# Mutating a minibinder against a Micrococcales MmcQ-like protein

Target, an MmcQ-like protein from Micrococcales: MDSDTLLALCLSYNGTYEDHPFGEDTTVIKVRATPTSASKMFALLWITPNTTRINLKCEPALATQLRRTHPWITPGYHMNKTHWNTLTIRTGEPVDDRLIHDLIEDSYDLVVASLPRRDQRLLSWPPSEENVGK

Starting minibinder, 87 residues: SMDEKMKEESIRLVKELAEYLGEEHKELVERVLEKIKNADLSNPAQRLKLERFLESLKKMAAYVRQGKGEDEEFKLILAAVFIQYAA

Here is the predicted structure of the unmutated complex.
Amino acid sequence: MDSDTLLALCLSYNGTYEDHPFGEDTTVIKVRATPTSASKMFALLWITPNTTRINLKCEPALATQLRRTHPWITPGYHMNKTHWNTLTIRTGEPVDDRLIHDLIEDSYDLVVASLPRRDQRLLSWPPSEENVGK
Amino acid sequence: SMDEKMKEESIRLVKELAEYLGEEHKELVERVLEKIKNADLSNPAQRLKLERFLESLKKMAAYVRQGKGEDEEFKLILAAVFIQYAA
Repeated sequence: MDSDTLLALCLSYNGTYEDHPFGEDTTVIKVRATPTSASKMFALLWITPNTTRINLKCEPALATQLRRTHPWITPGYHMNKTHWNTLTIRTGEPVDDRLIHDLIEDSYDLVVASLPRRDQRLLSWPPSEENVGK
Repeated sequence: SMDEKMKEESIRLVKELAEYLGEEHKELVERVLEKIKNADLSNPAQRLKLERFLESLKKMAAYVRQGKGEDEEFKLILAAVFIQYAA
């Protein structure tokens, strides 16, 4: 999966938008229910010509298991019950695109589940062609 | 020298910011510090990498100065920036 496809997939979920709070090389993908709602990050990308790294939230036990069986999945931020994995996707190296897709969706779902119930309800109703505002 | 000054500032900021990552990331911090110390700044790619990293470090230090360093999202981004530099 190339970087453009990866970024487009991250932005395909309801309420998503990108931001660059700490430099142009770091792309933060956030979700919020409305333009005035609090937002949370569910994906963080670092894109270079040869390599894309994406950081995704993951259940701790699964995160550990994935790292043992996939060398391209390494530890990201982790403390207590908060675990993120770093996925390293090199140009020309085959990786499991279905797994990547599932892990992005899992991260989005985990982050949305931590939002207020009203926000969760606003985000779960059928897909909109319009993301939460600019 | 100018090169030594850039490394010294980067090392100082890494040590300051590392306090927000905790013991779980001690090995990551050590790898970052080693990479800065071993950087060959006569190599343009390595120089650019350290310059970009230092720019990010300054922005993150400013964020901490605002009292926001305990924000979980900030710590997450901080770890990712360190991971990227150490890679």

The site combined a strand surface of the target (V28, M41, L44, W46, R53, W84) with two flanking loops, one bearing F22 and D25, the other Y77, H78 and M79. Binder helix 4 lay across the strands, helix 3 met the F22 loop, and helix 2 met the Y77 loop.

All structures and binding effects here were computed, and none was measured. Each mutant was built on the best design so far, called the reference, and compared with it. Residues belong to the binder unless marked as the target's.

## 1. L21S/H25L/I83Y

Computed against the reference, L21S/H25L/I83Y was strongly negative for binding. Loop residue L21 and helix 2 residue H25 had rested on target Y77, with H25 also hydrogen-bonding to the target H78 backbone. I83, in helix 4, had met target G76. The mutant could not be placed reliably, so weakened contact with this target loop was only a possible cause.

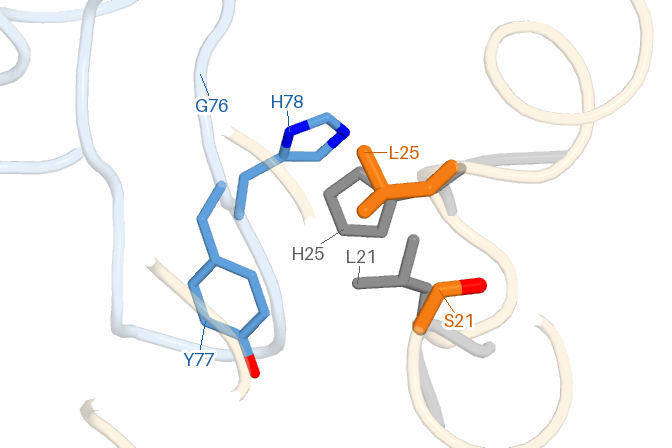
H25L and L21S overlaid on the reference pose near target G76, Y77 and H78, with old side chains gray, new ones orange and target residues blue. These views use one predicted model apiece and draw its polar contacts as dashes; the text follows the consensus of the predictions, so the two can differ.

## 2. E24W/H25T/Y63L

Predicted affinity after E24W/H25T/Y63L stood below that of the reference. In helix 2, W24 lay against target Y77, H78 and M79 but lacked the backbone hydrogen bond E24 had made to target H78, and T25 held no lasting contact. In helix 3, L63 only grazed target F22, which also lost its contacts with S56 and F74. The looser enclosure of that ring may have contributed.

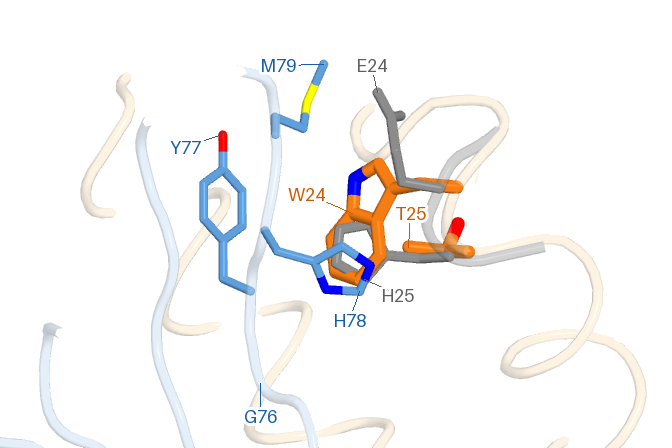
E24W and H25T beside target G76, Y77, H78 and M79.

## 3. E72D/L76K

E72D/L76K was tried, and binding dropped sharply, per the model. Both positions were in helix 4, where E72 had touched target Y77 and L76 had sat among target M41, Y77 and W84. No dependable pose emerged. A charged lysine probably suited that hydrophobic patch poorly, though the shortened acid could also have mattered.

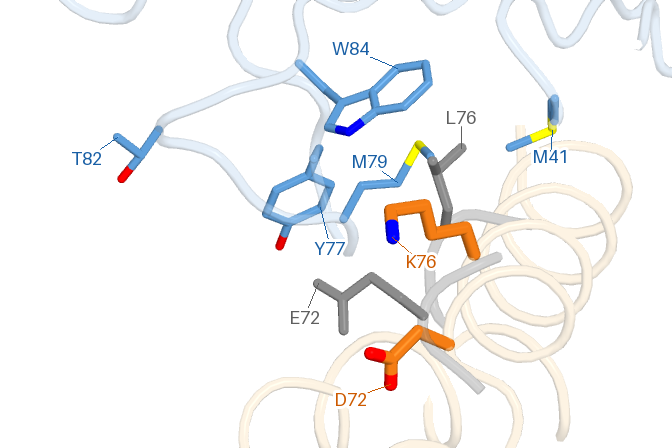
L76K and E72D near target M41, Y77, M79 and W84.

## 4. E24D/E72N

Judged against the reference, E24D/E72N conferred diminished predicted binding. D24 only brushed target H78 and M79, without the earlier hydrogen bond, and N72 no longer held against target Y77. Both side chains were a carbon shorter, so their combined loss of reach was a plausible cause.

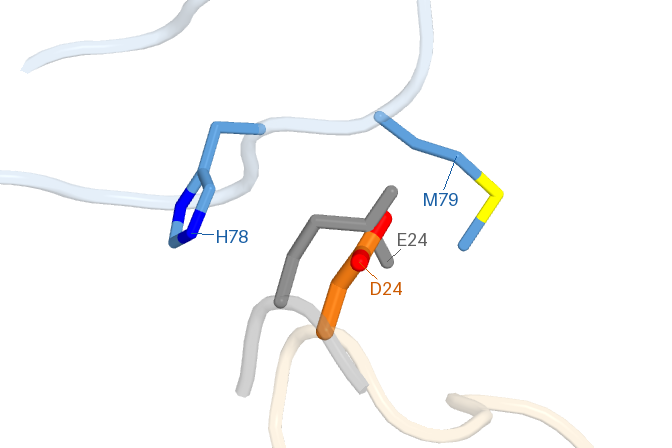
E24D beside target H78 and M79.

## 5. I83E/Q84M

Binding was modelled for I83E/Q84M, which helped. Late in helix 4, E83 traded the isoleucine's contact with target G76 for a salt bridge to target R53. M84 lay against target D25, whereas Q84 had touched target W46 and hydrogen-bonded to target R53.

Elsewhere, E72 gained a hydrogen bond to target W84, while E24 and H25 lost theirs to target H78. The new charge pair may have helped, but neither mutation was tested alone. This mutant became the reference.

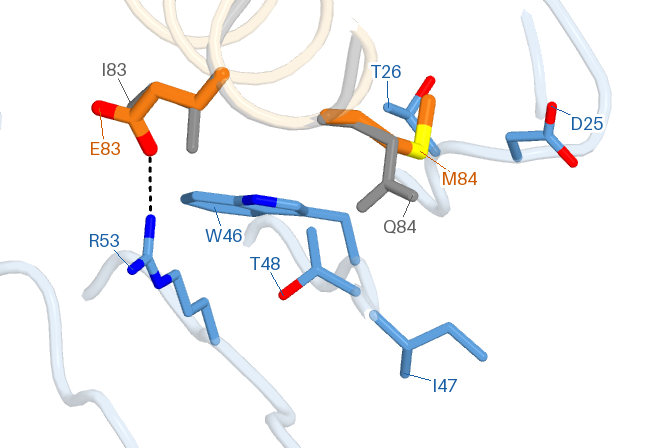
Q84M and I83E near target D25, W46 and R53, with the old binder overlaid on the new pose.

## 6. L76E/A80G/V81L

Computed against the reference, L76E/A80G/V81L was strongly negative for binding. Along helix 4, L76 had contacted target M41, G76, Y77 and W84, A80 had met target W46, and V81 had skimmed target T26. The mutant's placement was uncertain. Burying an acid is costly and glycine tends to weaken helices, so either could have contributed.

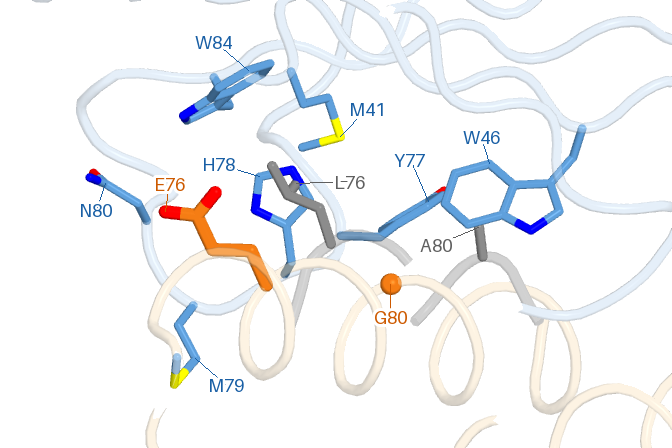
L76E and A80G near target M41, W46, Y77 and W84.

## 7. F74L/E83Q

Predicted affinity after F74L/E83Q stood far below that of the reference. The mutations removed the helix 4 aromatic ring that had lain against target F22 and the charge that had paired with target R53. With no trustworthy pose, their effects could not be separated.

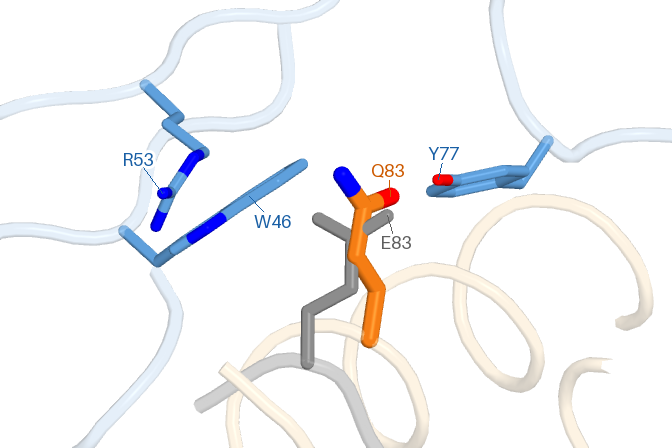
E83Q near target W46, R53 and Y77.

## 8. Y63T/E72A/E83N

Y63T/E72A/E83N was tried, and modelled binding fell steeply. Y63 had covered target F22, E72 had touched target Y77 and T82 and hydrogen-bonded to target W84, and E83 had paired with target R53. The model settled on no clear arrangement, perhaps because smaller side chains had weakened separate parts of the interface at once.

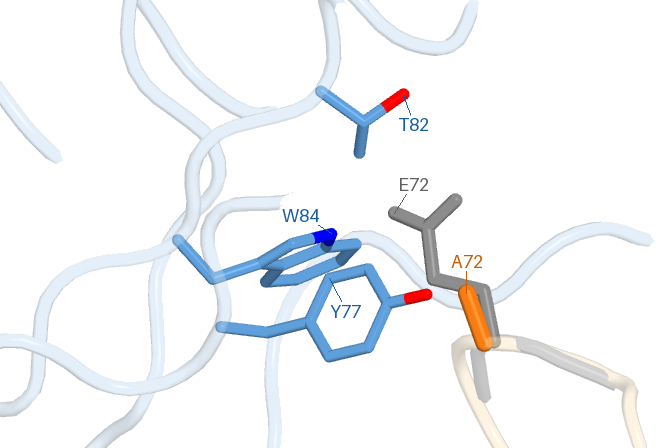
E72A overlaid on the reference pose near target Y77, T82 and W84.

## 9. E72A/L76F

Judged against the reference, E72A/L76F conferred greatly diminished predicted binding, with no reliable pose. Alanine could not keep the side-chain hydrogen bond to target W84. Phenylalanine stayed hydrophobic but may have been too bulky for the leucine's place between target M41, Y77 and W84.

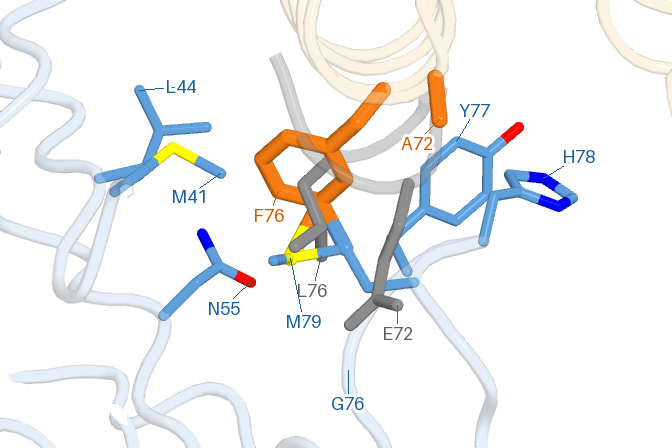
L76F and E72A near target M41, L44, N55 and Y77.

## 10. I77M/E83K/M84H

Binding was modelled for I77M/E83K/M84H, which hurt it badly. I77, midway along helix 4, had fitted among target F22, V28, M41 and L44, E83 had paired with target R53, and M84 had touched target D25. The pose became uncertain. A flexible methionine may have filled the hydrophobic cluster less well, but the charge reversal and the histidine confounded that reading.

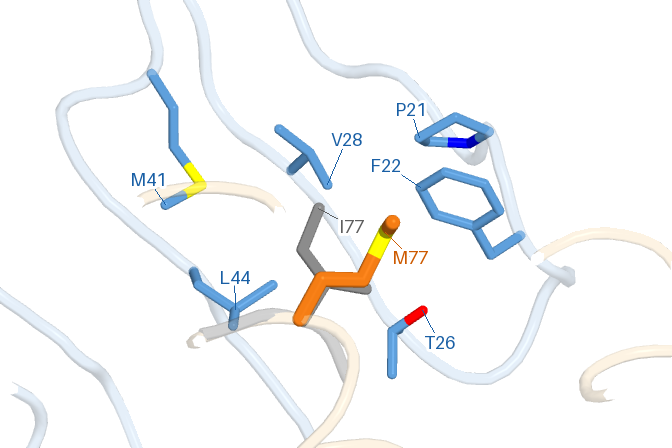
I77M overlaid on the reference pose among target F22, V28, M41 and L44.

## 11. K59N/E73K

Computed against the reference, K59N/E73K was strongly negative for binding. K59, in helix 3, had lain along target F22. E73, in helix 4, had touched target K40 and M41 and hydrogen-bonded to the latter's backbone. No convincing complex formed in the model. Plausibly, K73 was repelled by target K40, and asparagine was too short to cover target F22.

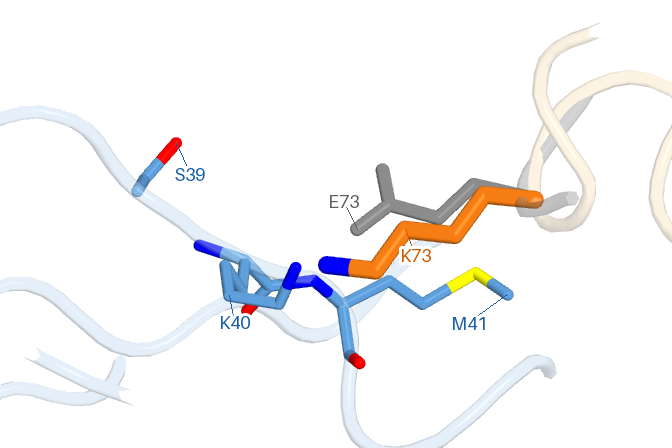
E73K overlaid on the reference pose near target S39, K40 and M41.

## 12. H25A/K26A/N43D

Predicted affinity after H25A/K26A/N43D stood above that of the reference. None of the replaced residues, H25 and K26 in helix 2 or N43 in a loop, had held a persistent target contact in that reference. Now A25, L28 and A79 met target Y77, while E72 and L76 let go of it. The small, helix-favoring alanines may have let the binder settle differently around that ring. All three mutations were carried forward.

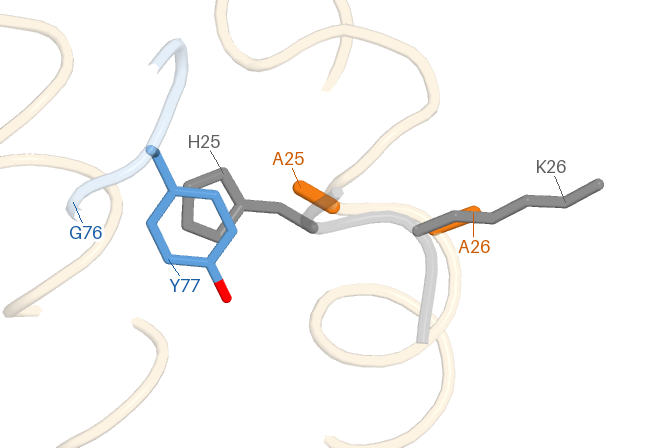
H25A and K26A near target G76 and Y77.

## 13. F53M/M84L

F53M/M84L was tried, and binding rose, per the model. L84 kept the contact with target D25 and added target W46, whose flat indole suits a branched hydrocarbon. Position 53, in helix 3, made no lasting target contact before or after. Leucine offered the more visible explanation, although an internal effect of M53 could not be excluded. This mutant became the reference.

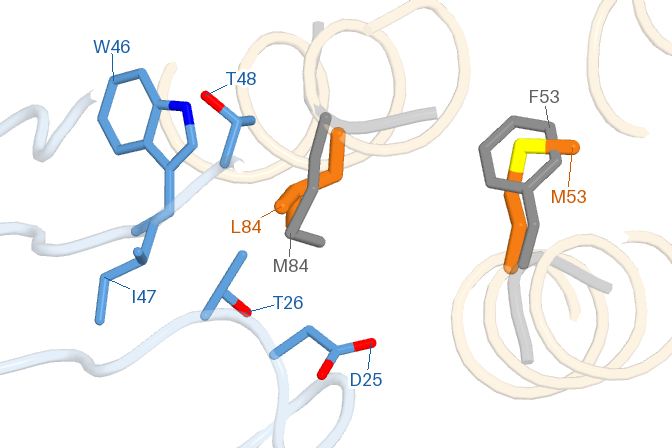
M84L and F53M with target D25, T26 and W46.

## 14. L21A/E24I/E83D

Judged against the reference, L21A/E24I/E83D conferred essentially no change in predicted binding. By now E83 only grazed target W46 and R53, and D83 made a hydrogen bond to the former and a salt bridge to the latter. However, A21 lost a faint contact with target H78, I24 left that histidine to skim target G76 and Y77, and L84 lost target W46. Gains and losses may have cancelled, and the reference was retained.

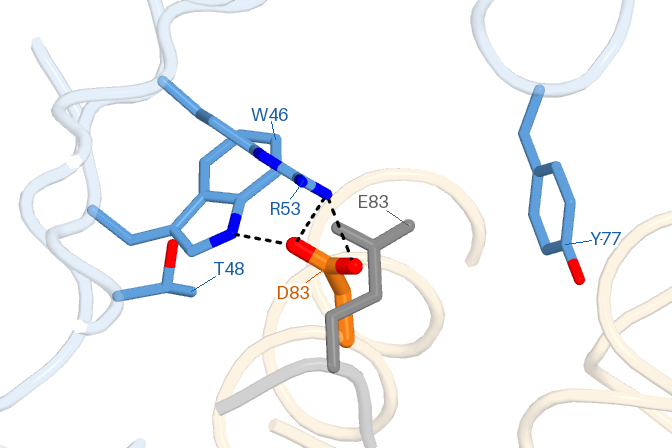
E83D near target W46, T48 and R53.

## 15. L28K/E83S

Binding was modelled for L28K/E83S, which hurt it. S83 kept a faint contact with target W46 but no longer reached target R53. Position 28, in helix 2, had no stable target contact in either design. These small differences did not readily explain the loss, and lysine may instead have disturbed the binder's own packing.

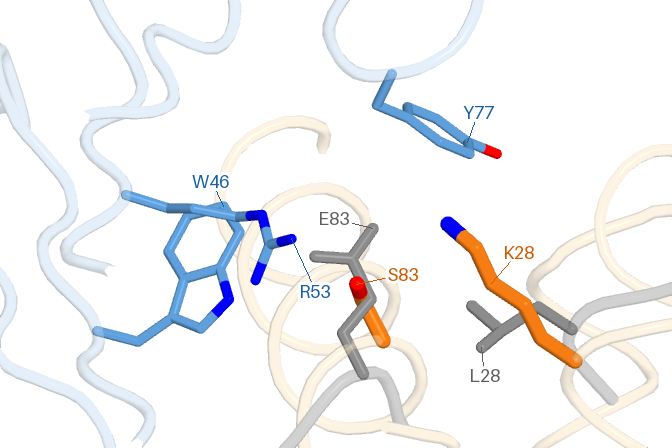
E83S and L28K with target W46, R53 and Y77.

## 16. L76Y/A80L

Computed against the reference, L76Y/A80L was strongly negative for binding. Y76 kept target M41, reached target L44 and Y77 and hydrogen-bonded to target N55, but left target W84. Position 80 switched from target W46 to target L44. Meanwhile, I77 lost target L44 and A87 lost target T48. Despite their new contacts, the larger side chains seemed to have unseated helix 4.

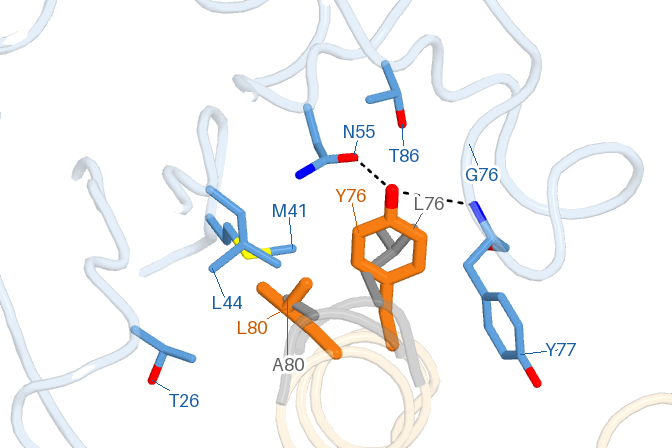
L76Y and A80L near target M41, L44, N55 and Y77.

## 17. Y63R/E83K

Predicted affinity after Y63R/E83K stood below that of the reference. R63 still lay against target F22, though perhaps less favorably than an aromatic ring. K83 left target R53 and only skimmed target W46, P75, Y77 and T86, and A87 lost target T48. Neither mutation could be singled out.

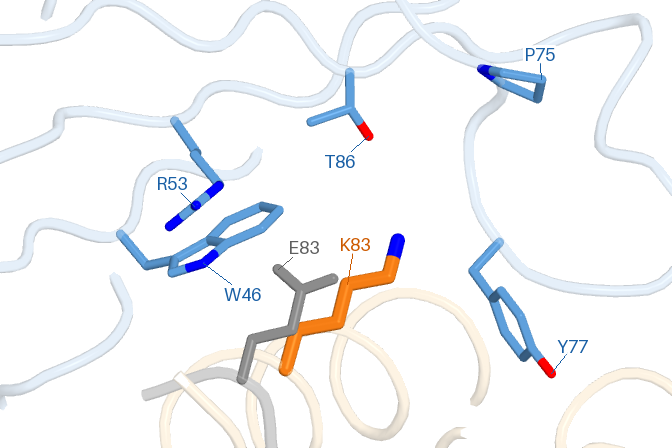
E83K near target W46, R53, P75, Y77 and T86.

## 18. L28P/L84F

L28P/L84F was tried, and binding dropped sharply, per the model. F84 kept target W46 and exchanged target D25 for target R53. I77 lost target V28 and L44, and A80 lost target W46, which suggested that the larger ring had shifted helix 4. P28, like the leucine, held no target contact, but proline could have distorted helix 2.

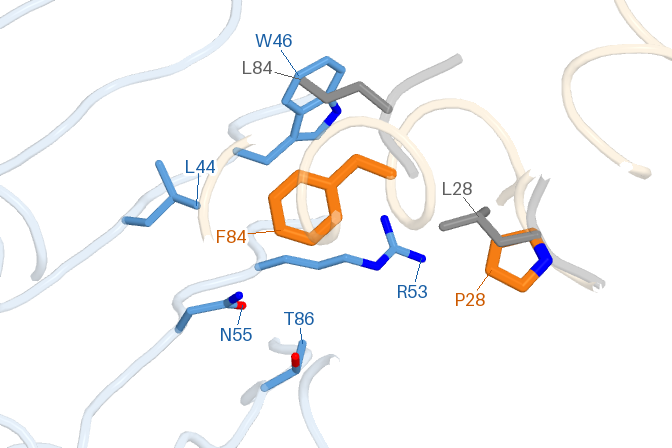
L84F and L28P with target L44, W46 and R53, the old binder overlaid on the new pose.

## 19. E24D/E83R

Judged against the reference, E24D/E83R left predicted binding about the same. D24 stayed against target H78 and added a hydrogen bond to it, and R83 rested on target W46, where arginine can stack on the indole. R52 lost its salt bridge to target E24. The result suggested that position 83 did not strictly need an acid. The reference was retained.

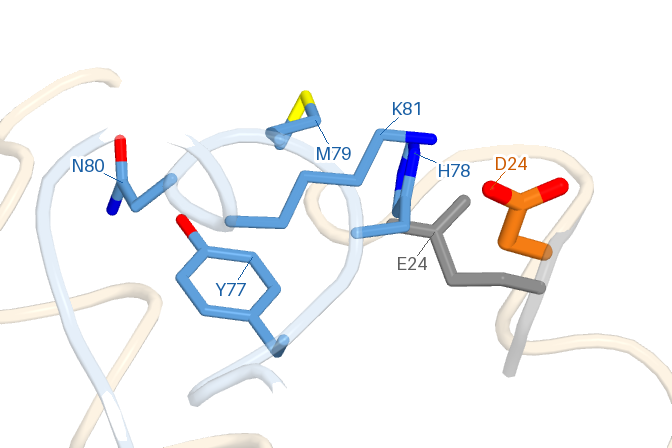
E24D near target Y77, H78 and M79.

## The final design

The best design was mutant 13, carrying H25A/K26A/N43D/F53M/I83E/Q84L relative to the start. It was predicted to bind far better than the starting design, with a confidently modelled interface.

Final sequence: SMDEKMKEESIRLVKELAEYLGEEAAELVERVLEKIKNADLSDPAQRLKLERMLESLKKMAAYVRQGKGEDEEFKLILAAVFELYAA

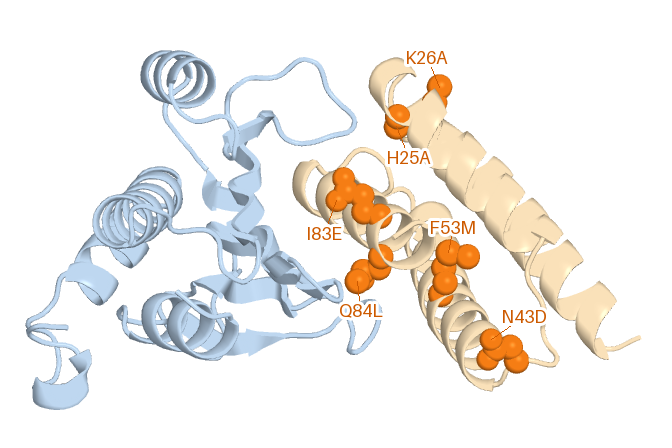
The final complex, with the target pale blue, the binder pale orange and side chains that differ from the start as orange spheres.

## What the target wanted from a binder

Because mutations always came in groups, these preferences were inferences. The predictions favored medium-sized aliphatic residues along helix 4: L76 against target M41 and W84, I77 among target F22, V28, M41 and L44, and L84 against target W46, with a small A80 between them. They also favored keeping target F22 enclosed by K59, M60, Y63 and F74, with S56 hydrogen-bonded to its backbone.

At the edges, the predictions favored E72 and E73 as hydrogen-bond partners for target W84 and the target M41 backbone, and a small A25 beside target Y77. R52, never varied, paired with target E24 and D25. Position 83 was more permissive, as glutamate, aspartate and arginine all appeared in designs at the best predicted level.

The predictions argued against charged or aromatic residues at 76, glycine or extra bulk at 80, rings at 84, shorter side chains at 72, lysine at 73, lysine or proline at 28, and replacing the aromatics around target F22. New contacts did not improve predicted binding when helix 4 lost its fit against the target's strands.